Interviewer: The target is a type II toxin-antitoxin system VapC family toxin from Cytophagales, and the binder is a 72-residue minibinder.
Target sequence: MILLDTHIWIWWIQAPERLKPTTLHYLDSLPPSEIFINVISCWEVAKLVEKNKIELSESVSDWLANAVNRSGITIIPLEQSIIVDACNLPGTFHNDPADQLIVATARVKKLPLLTADGKILTYGFVQLYKE
Starting binder sequence: MSFIERLEALADRYFRDMPVAYRRVMRVLEEARENGKSASEIIRELMRLYKAYNIENYEEIKRELEEILASQ

Backbone model:
């Protein structure tokens, strides 16, 4: 079981060459239900497209429908416990609400987080998937 | 069409808009070629894969896979 950050999720679906080959093979070998995202990643995808930070292979609506509803992955909602943890993260963590919620999801659900974000990689209070 | 080409055509029909699932089928076929897997081993692995993606047409897919195997 593994939690993906937003960019890892996008890369896994449409830009697998950006992932290490061993990481791609691992993700592609899992039952889809063992791959997790927080619903905030859906919002981040839409925002990245809105700000022209990424291009998707189809409309945002169609991309999310395929990536969420037809993929078999597990979507974690913004539960109260996750929201509270995101606002009370131990140590020092940078001021990005979506990153705070994703890290809190991994902590509360006790899932390893797969990320390429250097600030999350050095954070120390979240279990990381080791590449 | 060859055995492998028929399996590729099946994935093109059912996973056209599902790039992760399509990539997993192609990996199964590549590993089978590299490791010399039997047709029945390949078909069993693909059946598990198609089932895991919760496809509404799974029973039709299963029948097509069985027909491809039987033609070997």
């Amino acid at each position: 079981m593994i939690l993906l950050d937003t960019h890892i999720w996008i890369w896994w679906i449409q830009a697998p060459e950006r992932l290490k080959p061993t990481t791609l093979h691992y993700l592609d070998s899992l039952p889809p239900s063992e791959i997790f995202i927080n619903v905030i990643s859906c919002w981040e995808v839409a925002k990245l497209v809105e700000k022209n930070k990424i291009e998707l292979s189809e409309s945002v609506s169609d991309w999310l429908a395929n990536a969420v509803n037809r993929s078999g992955i597990t979507i974690i909602p913004l539960e109260q416990s996750i929201i509270v943890d995101a606002c009370n993260l131990p140590g020092t963590f940078h001021n990005d609400p979506a990153d705070q919620l994703i890290v809190a999801t991994a902590r509360v659900k006790k899932l390893p987080l797969l990320t390429a974000d250097g600030k999350i990689l050095t954070y120390g209070f979240v279990q990381l998937y080791k590449e | 069409m060859s055995f492998i080409e028929r399996l590729e055509a099946l994935a093109d029909r059912y996973f056209r808009d599902m790039p992760v699932a399509y990539r997993r089928v192609m990996r199964v076929l590549e590993e089978a070629r590299e490791n010399g897997k039997s047709a029945s081993e390949i078909i069993r692995e693909l059946m598990r894969l198609y089932k895991a993606y919760n496809i509404e047409n799974y029973e039709e897919i299963k029948r097509e896979l069985e027909e491809i195997l039987a033609s070997q």

Designer: Every structure and every verdict on binding here is computed; none of it has been measured.

Interviewer: Take the first mutant, R27Q with Y53K. What do the old residues do?

Designer: R27, on the binder's helix 2, only grazes the target's H25. Y53, in a loop, lies against the target's P32 and S71. The double mutant scores far below the start, which stays the running best. The model gives no reliable pose, so the new contacts can't be read. Lysine swaps an aromatic ring for a charged chain, which may cost the packing at P32, but the pair can't be separated.

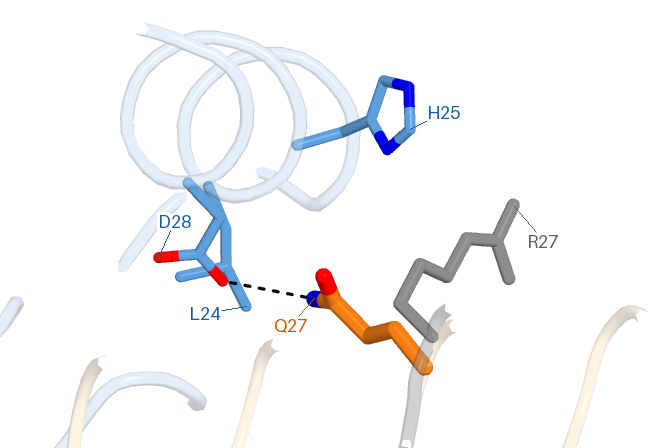
Close-up of R27Q near the target's L24, H25 and D28, with the old side chain in gray, the new one in orange and the target's residues in blue. Here and below, any dashes link polar atoms that lie close in one sampled model; the text counts only contacts that most of the models share.

Interviewer: And P19L with A52I, again from the start?

Designer: P19 opens helix 2 and sits against the target's I13, while A52, on helix 3, has only a faint contact with the target's P32. This mutant is predicted to diminish binding, and the start remains the running best. Again no pose is trustworthy. Leucine is bulkier and more flexible than proline, which may suit the spot by I13 poorly, though A52I could share the blame.

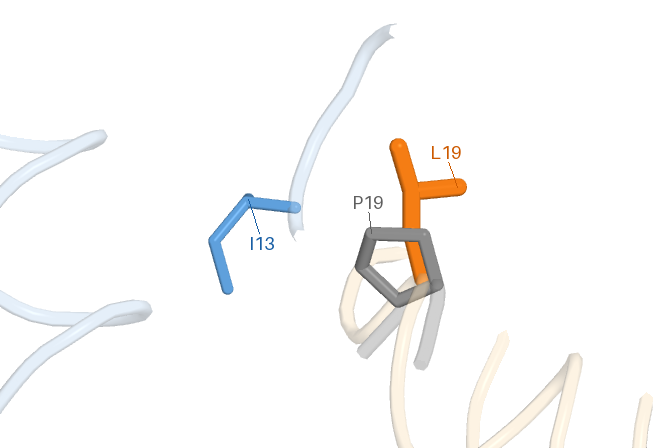
Close-up of P19L beside the target's I13.

Interviewer: What if the same two positions become P19M and A52G?

Designer: The old contacts are the same: P19 against the target's I13, A52 just reaching P32. Predicted affinity is much lower, so the start is kept. The new side chains can't be placed with confidence. Methionine is greasy enough for I13 but, like leucine, longer and floppier than proline. That may matter, although glycine arrives alongside it.

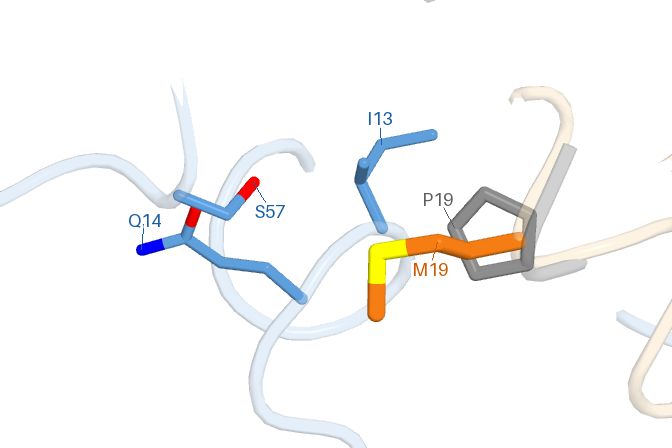
Close-up of P19M with the target's I13, Q14 and S57.

Interviewer: Now P19F together with R24W. What does R24 do?

Designer: R24, on helix 2, uses its side chain to hydrogen-bond the backbone of the target's D28 and L30, and it also lies against D28. P19 still covers I13. The mutant is predicted to destabilize the complex badly, leaving the start as the running best. No dependable pose comes back. Tryptophan gives up a positive charge beside the acidic D28, a plausible cost, but P19F is changed too.

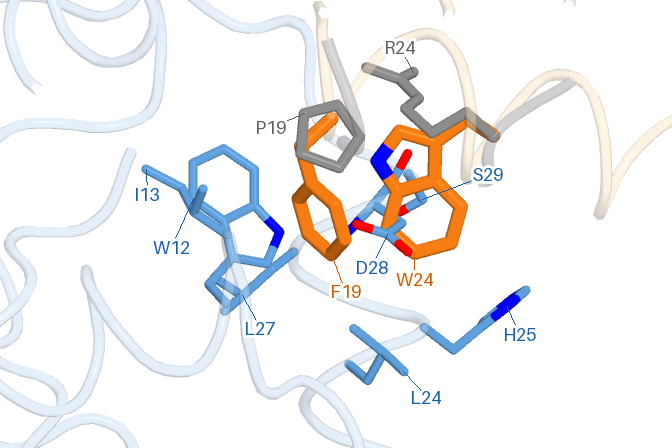
R24W and P19F laid onto the earlier design's pose, near the target's W12, I13, L24, H25, L27, D28 and S29.

Interviewer: A52Q, by itself?

Designer: A52 has little more than a brush with the target's P32. The mutant scores above the start and becomes the running best. Q52 now rests firmly against P32. The likely reason is size: glutamine is long enough to cover a proline that alanine hardly reaches.

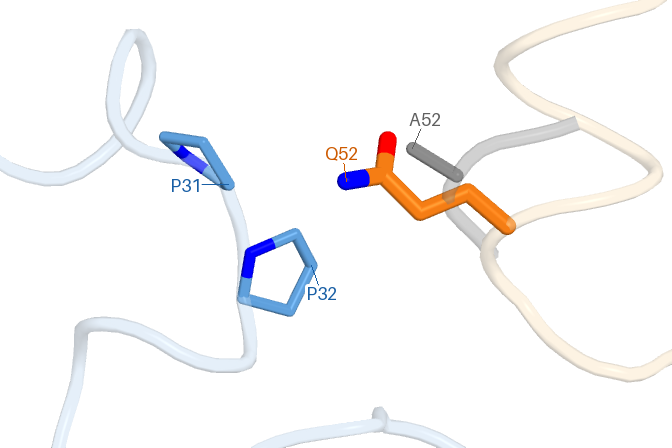
Close-up of A52Q with the target's P31 and P32.

Interviewer: From that running best, R27Y alone?

Designer: With Q52 in place, R27 is busier: it hydrogen-bonds and packs against the target's H25 and forms a salt bridge with D28. The mutant scores level with the running best, so it isn't carried forward. Y27 leaves H25 and instead hydrogen-bonds D28 and leans on it, while the binder's R24 loses its own packing there. The gains and losses may simply cancel.

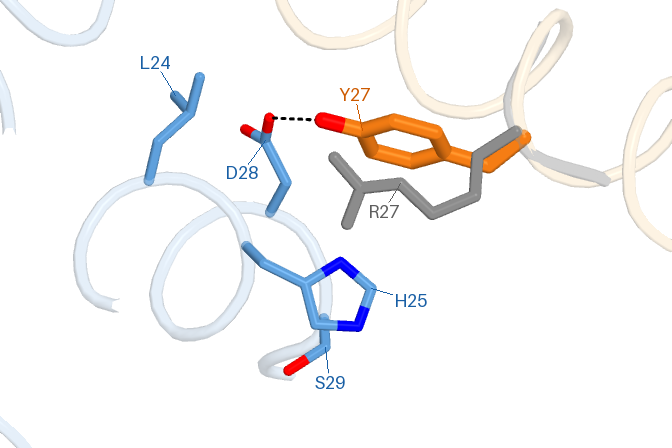
Close-up of R27Y with the target's L24, H25, D28 and S29.

Interviewer: Next, P19K with I55A?

Designer: P19 is still against the target's I13, and I55, in a loop, has no steady contact with the target. Predicted affinity falls a long way, and the A52Q design stays the running best. The pose is too uncertain to read. A charged lysine is a poor match for greasy I13, which could explain the drop, though I55A isn't tested separately.

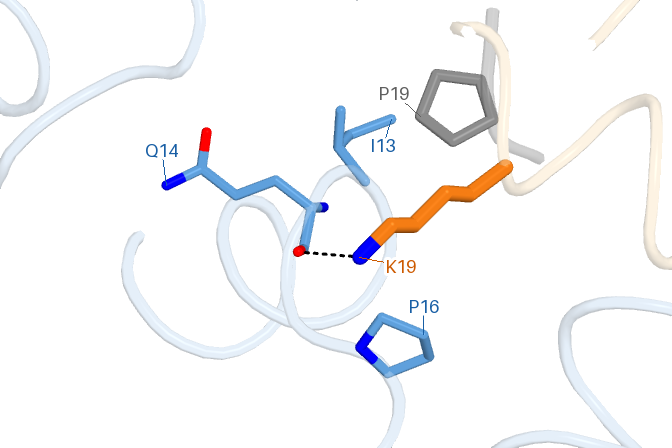
Close-up of P19K with the target's I13, Q14 and P16.

Interviewer: D17T and M18Q, side by side in the loop before helix 2?

Designer: D17 now sits near the target's E58, an unfavorable pairing of like charges, and M18 packs against the target's R70. The mutant is predicted to bind less well, so the running best is unchanged. T17 makes only slight contact with N66 and R70. Q18 keeps its packing on R70 and adds hydrogen bonds to that residue's side chain and backbone, while the binder's R27 loses its packing on H25. On paper that is hardly a worse interface; the contacts don't explain the result.

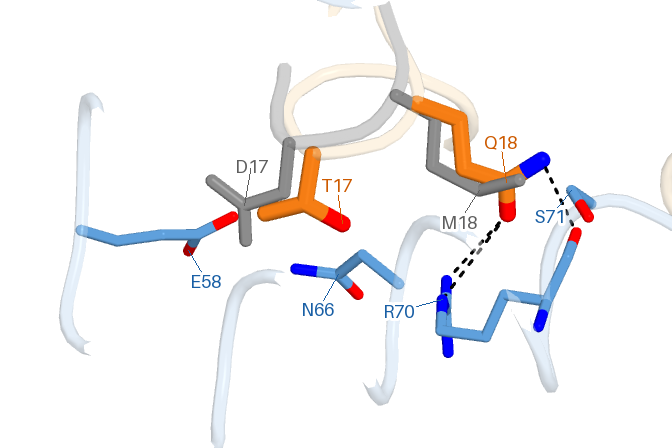
Close-up of M18Q and D17T with the target's E58, N66, R70 and S71.

Interviewer: R23F with R27H?

Designer: R23, on helix 2, does a lot: its side chain hydrogen-bonds the backbone of the target's W12, covers P16 and forms a salt bridge with D28. R27 holds H25 and D28 as before. The mutant scores far below the running best, which stands. No pose is reliable. Phenylalanine can't replace the charge that R23 offers D28, a likely cost, but the two mutations aren't separated.

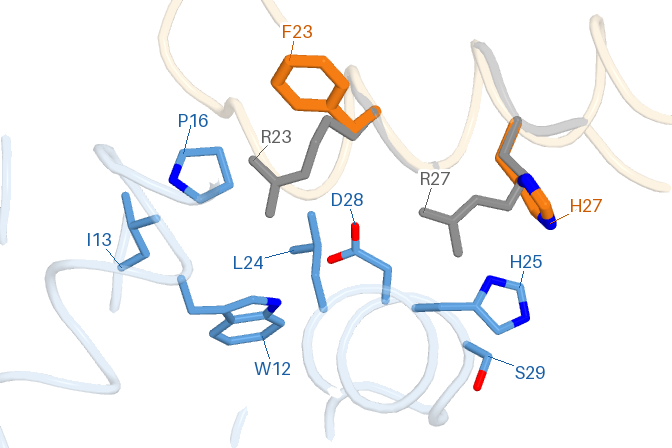
R23F and R27H laid onto the earlier design's pose, near the target's W12, I13, P16, L24, H25, D28 and S29.

Interviewer: I55L and N57E, both in the loop after helix 3?

Designer: Neither I55 nor N57 has a steady contact with the target. The mutant is predicted to boost binding strongly, and it becomes the running best. E57 forms a salt bridge with the target's R70, and L55 just reaches the same residue. Nearby, the binder's N54 gains a side-chain hydrogen bond to the backbone of N69 and a backbone-to-backbone one with R70, and M18 gains packing on N66. R24 loses its bond to L30's backbone. An acid facing R70 is the natural explanation, but I55L came with it, so the credit stays shared.

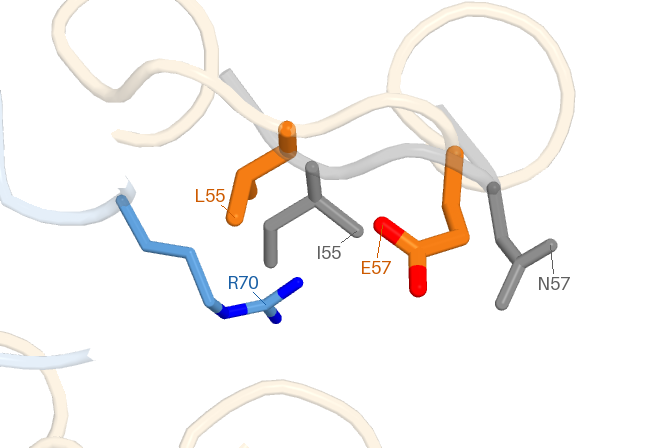
Close-up of N57E and I55L with the target's R70.

Interviewer: On that new running best, R6Q?

Designer: R6 is on helix 1 and has no steady contact with the target. The mutant ranks about even with the running best, so it is set aside. Q6 doesn't touch the target either, which fits a position outside the interface.

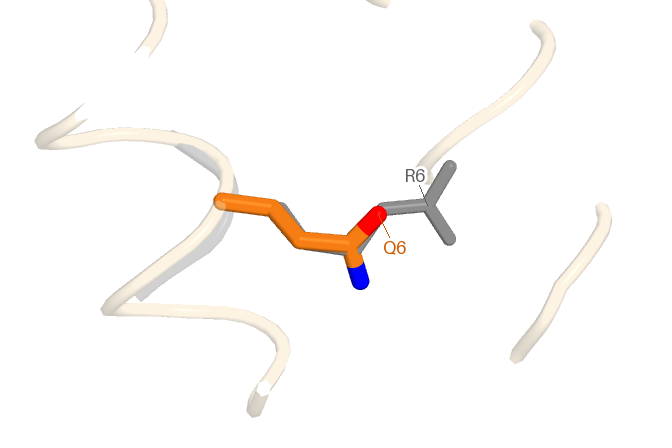
Close-up of R6Q, with no target residue near enough to be drawn.

Interviewer: V25T with R27Y, then?

Designer: V25, on helix 2, has no steady target contact. R27 still hydrogen-bonds and packs against the target's H25, but its salt bridge with D28 is no longer there. Predicted affinity is higher, and this mutant becomes the running best. T25 still touches nothing on the target, while Y27 turns to D28, with a hydrogen bond and packing. R27Y alone made no difference in an earlier background, so the gain may come from V25T, the new surroundings or both; the contacts don't settle it.

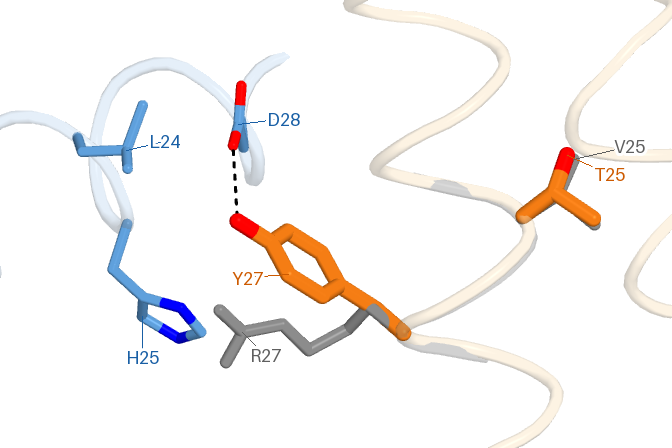
Close-up of R27Y and V25T with the target's L24, H25 and D28.

Interviewer: P19L again, this time alone?

Designer: P19 is still packed against the target's I13. The lone mutation is predicted to destabilize the complex severely, so the running best holds. L19 has only weak contact with I13 and Q14. With no partner to blame, the loss belongs to P19L. Leucine is greasy too, so shape and stiffness probably matter more here than greasiness.

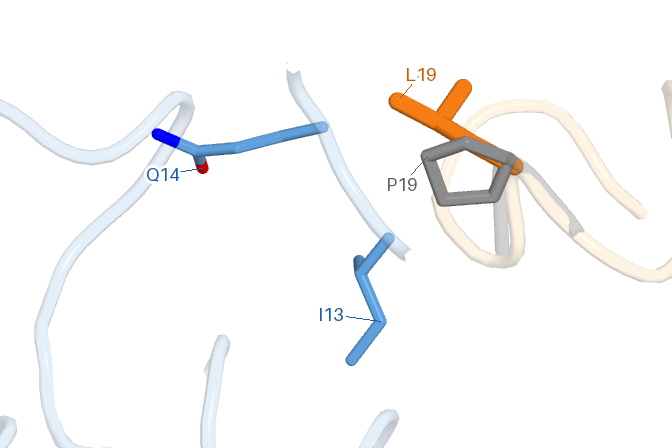
Close-up of P19L, made alone, with the target's I13 and Q14.

Interviewer: R23E, also alone?

Designer: R23 keeps its side-chain bond to W12's backbone, its packing on P16 and its salt bridge with D28. The mutant scores far below the running best, which is retained. The pose can't be trusted, but the chemistry is simple: glutamate would put a negative charge where a positive one had met the target's acidic D28, so repulsion is the likely problem.

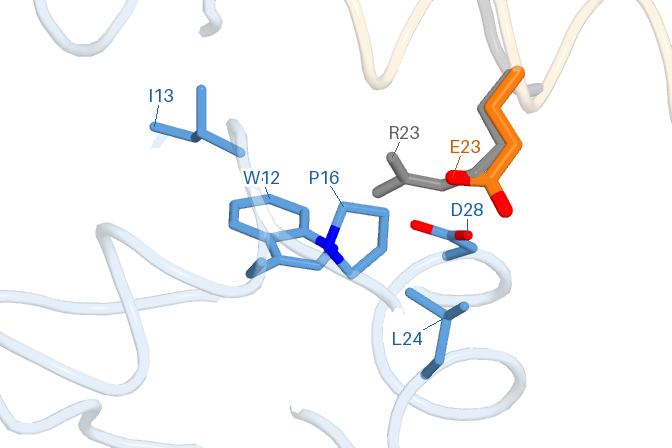
R23E laid onto the earlier design's pose, near the target's W12, I13, P16, L24 and D28.

Interviewer: M18F with R24E?

Designer: M18 packs against the target's R70. R24 hydrogen-bonds the backbone of D28 and lies against that residue. Binding is predicted to be much weaker, and the running best stays put. There is no firm pose to inspect. R24E also sets an acid beside D28, a probable source of trouble, though M18F may contribute.

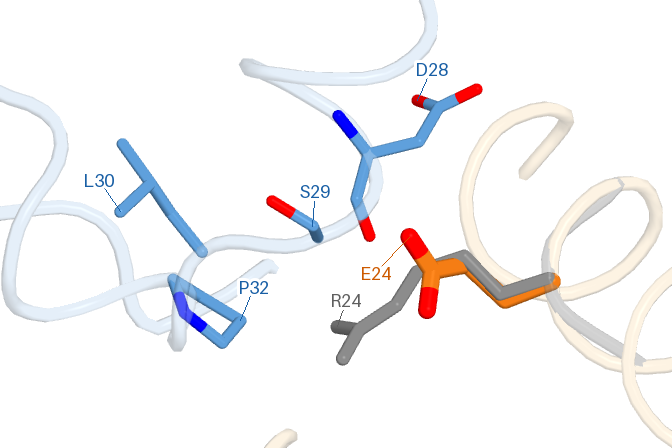
R24E laid onto the earlier design's pose, near the target's D28, S29, L30 and P32.

Interviewer: And D17E with R23M?

Designer: D17 packs on the target's N66 but still sits close to E58, like charge to like charge. R23 has its usual three partners, W12, P16 and D28. The mutant falls far below the running best and isn't kept. Its contacts can't be read reliably. Methionine has length but no charge for D28, which may be the main loss, while D17E remains untested alone.

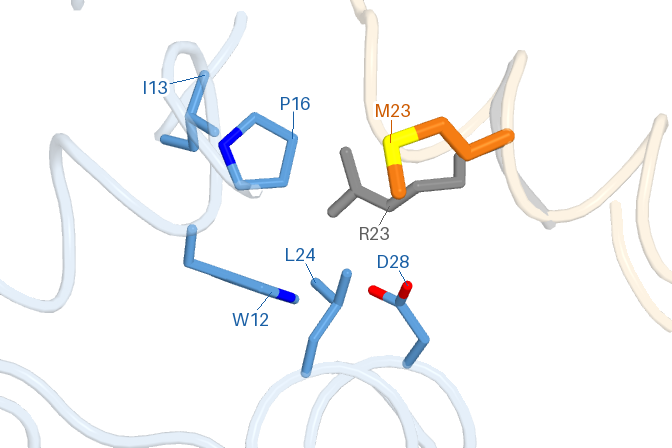
R23M laid onto the earlier design's pose, near the target's W12, I13, P16, L24 and D28.

Interviewer: So which design finishes on top?

Designer: The one carrying A52Q, I55L, N57E, V25T and R27Y. It is predicted to bind far better than the start, with a confident modelled interface.
Final binder sequence: MSFIERLEALADRYFRDMPVAYRRTMYVLEEARENGKSASEIIRELMRLYKQYNLEEYEEIKRELEEILASQ

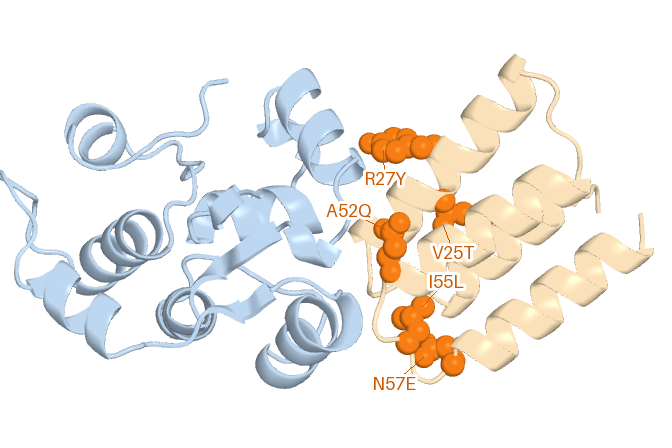
The whole final complex, with the target in pale blue, the binder in pale orange and the side chains that differ from the start as orange spheres.

Interviewer: What does this target want from a binder?

Designer: The predictions favor a helix 2 that begins with proline and carries arginines. P19 belongs against the target's I13: leucine alone fails there, and methionine, phenylalanine and lysine all fail in pairs. R23 should stay a long, positive side chain for D28 and W12's backbone. Glutamate alone is heavily penalized, and phenylalanine and methionine do badly in company. R24 looks similar, though it is only ever changed alongside something else. At 27, tyrosine is acceptable and may help.

Around that helix, position 52 wants enough length to cover P32, as glutamine has. An acid at 57 looks well matched to R70, with the credit shared with L55. Keeping the aromatic Y53 by P32 and S71 seems prudent, but lysine there was tested only in a pair. M18 is best left alone for now, and D17 is unresolved, since its changes also came in pairs. V20, against W12 and I13, and N54, by N69 and R70, are part of the final interface but were never varied. Above all, avoid putting acids near D28 or bulkier, more flexible side chains in place of P19.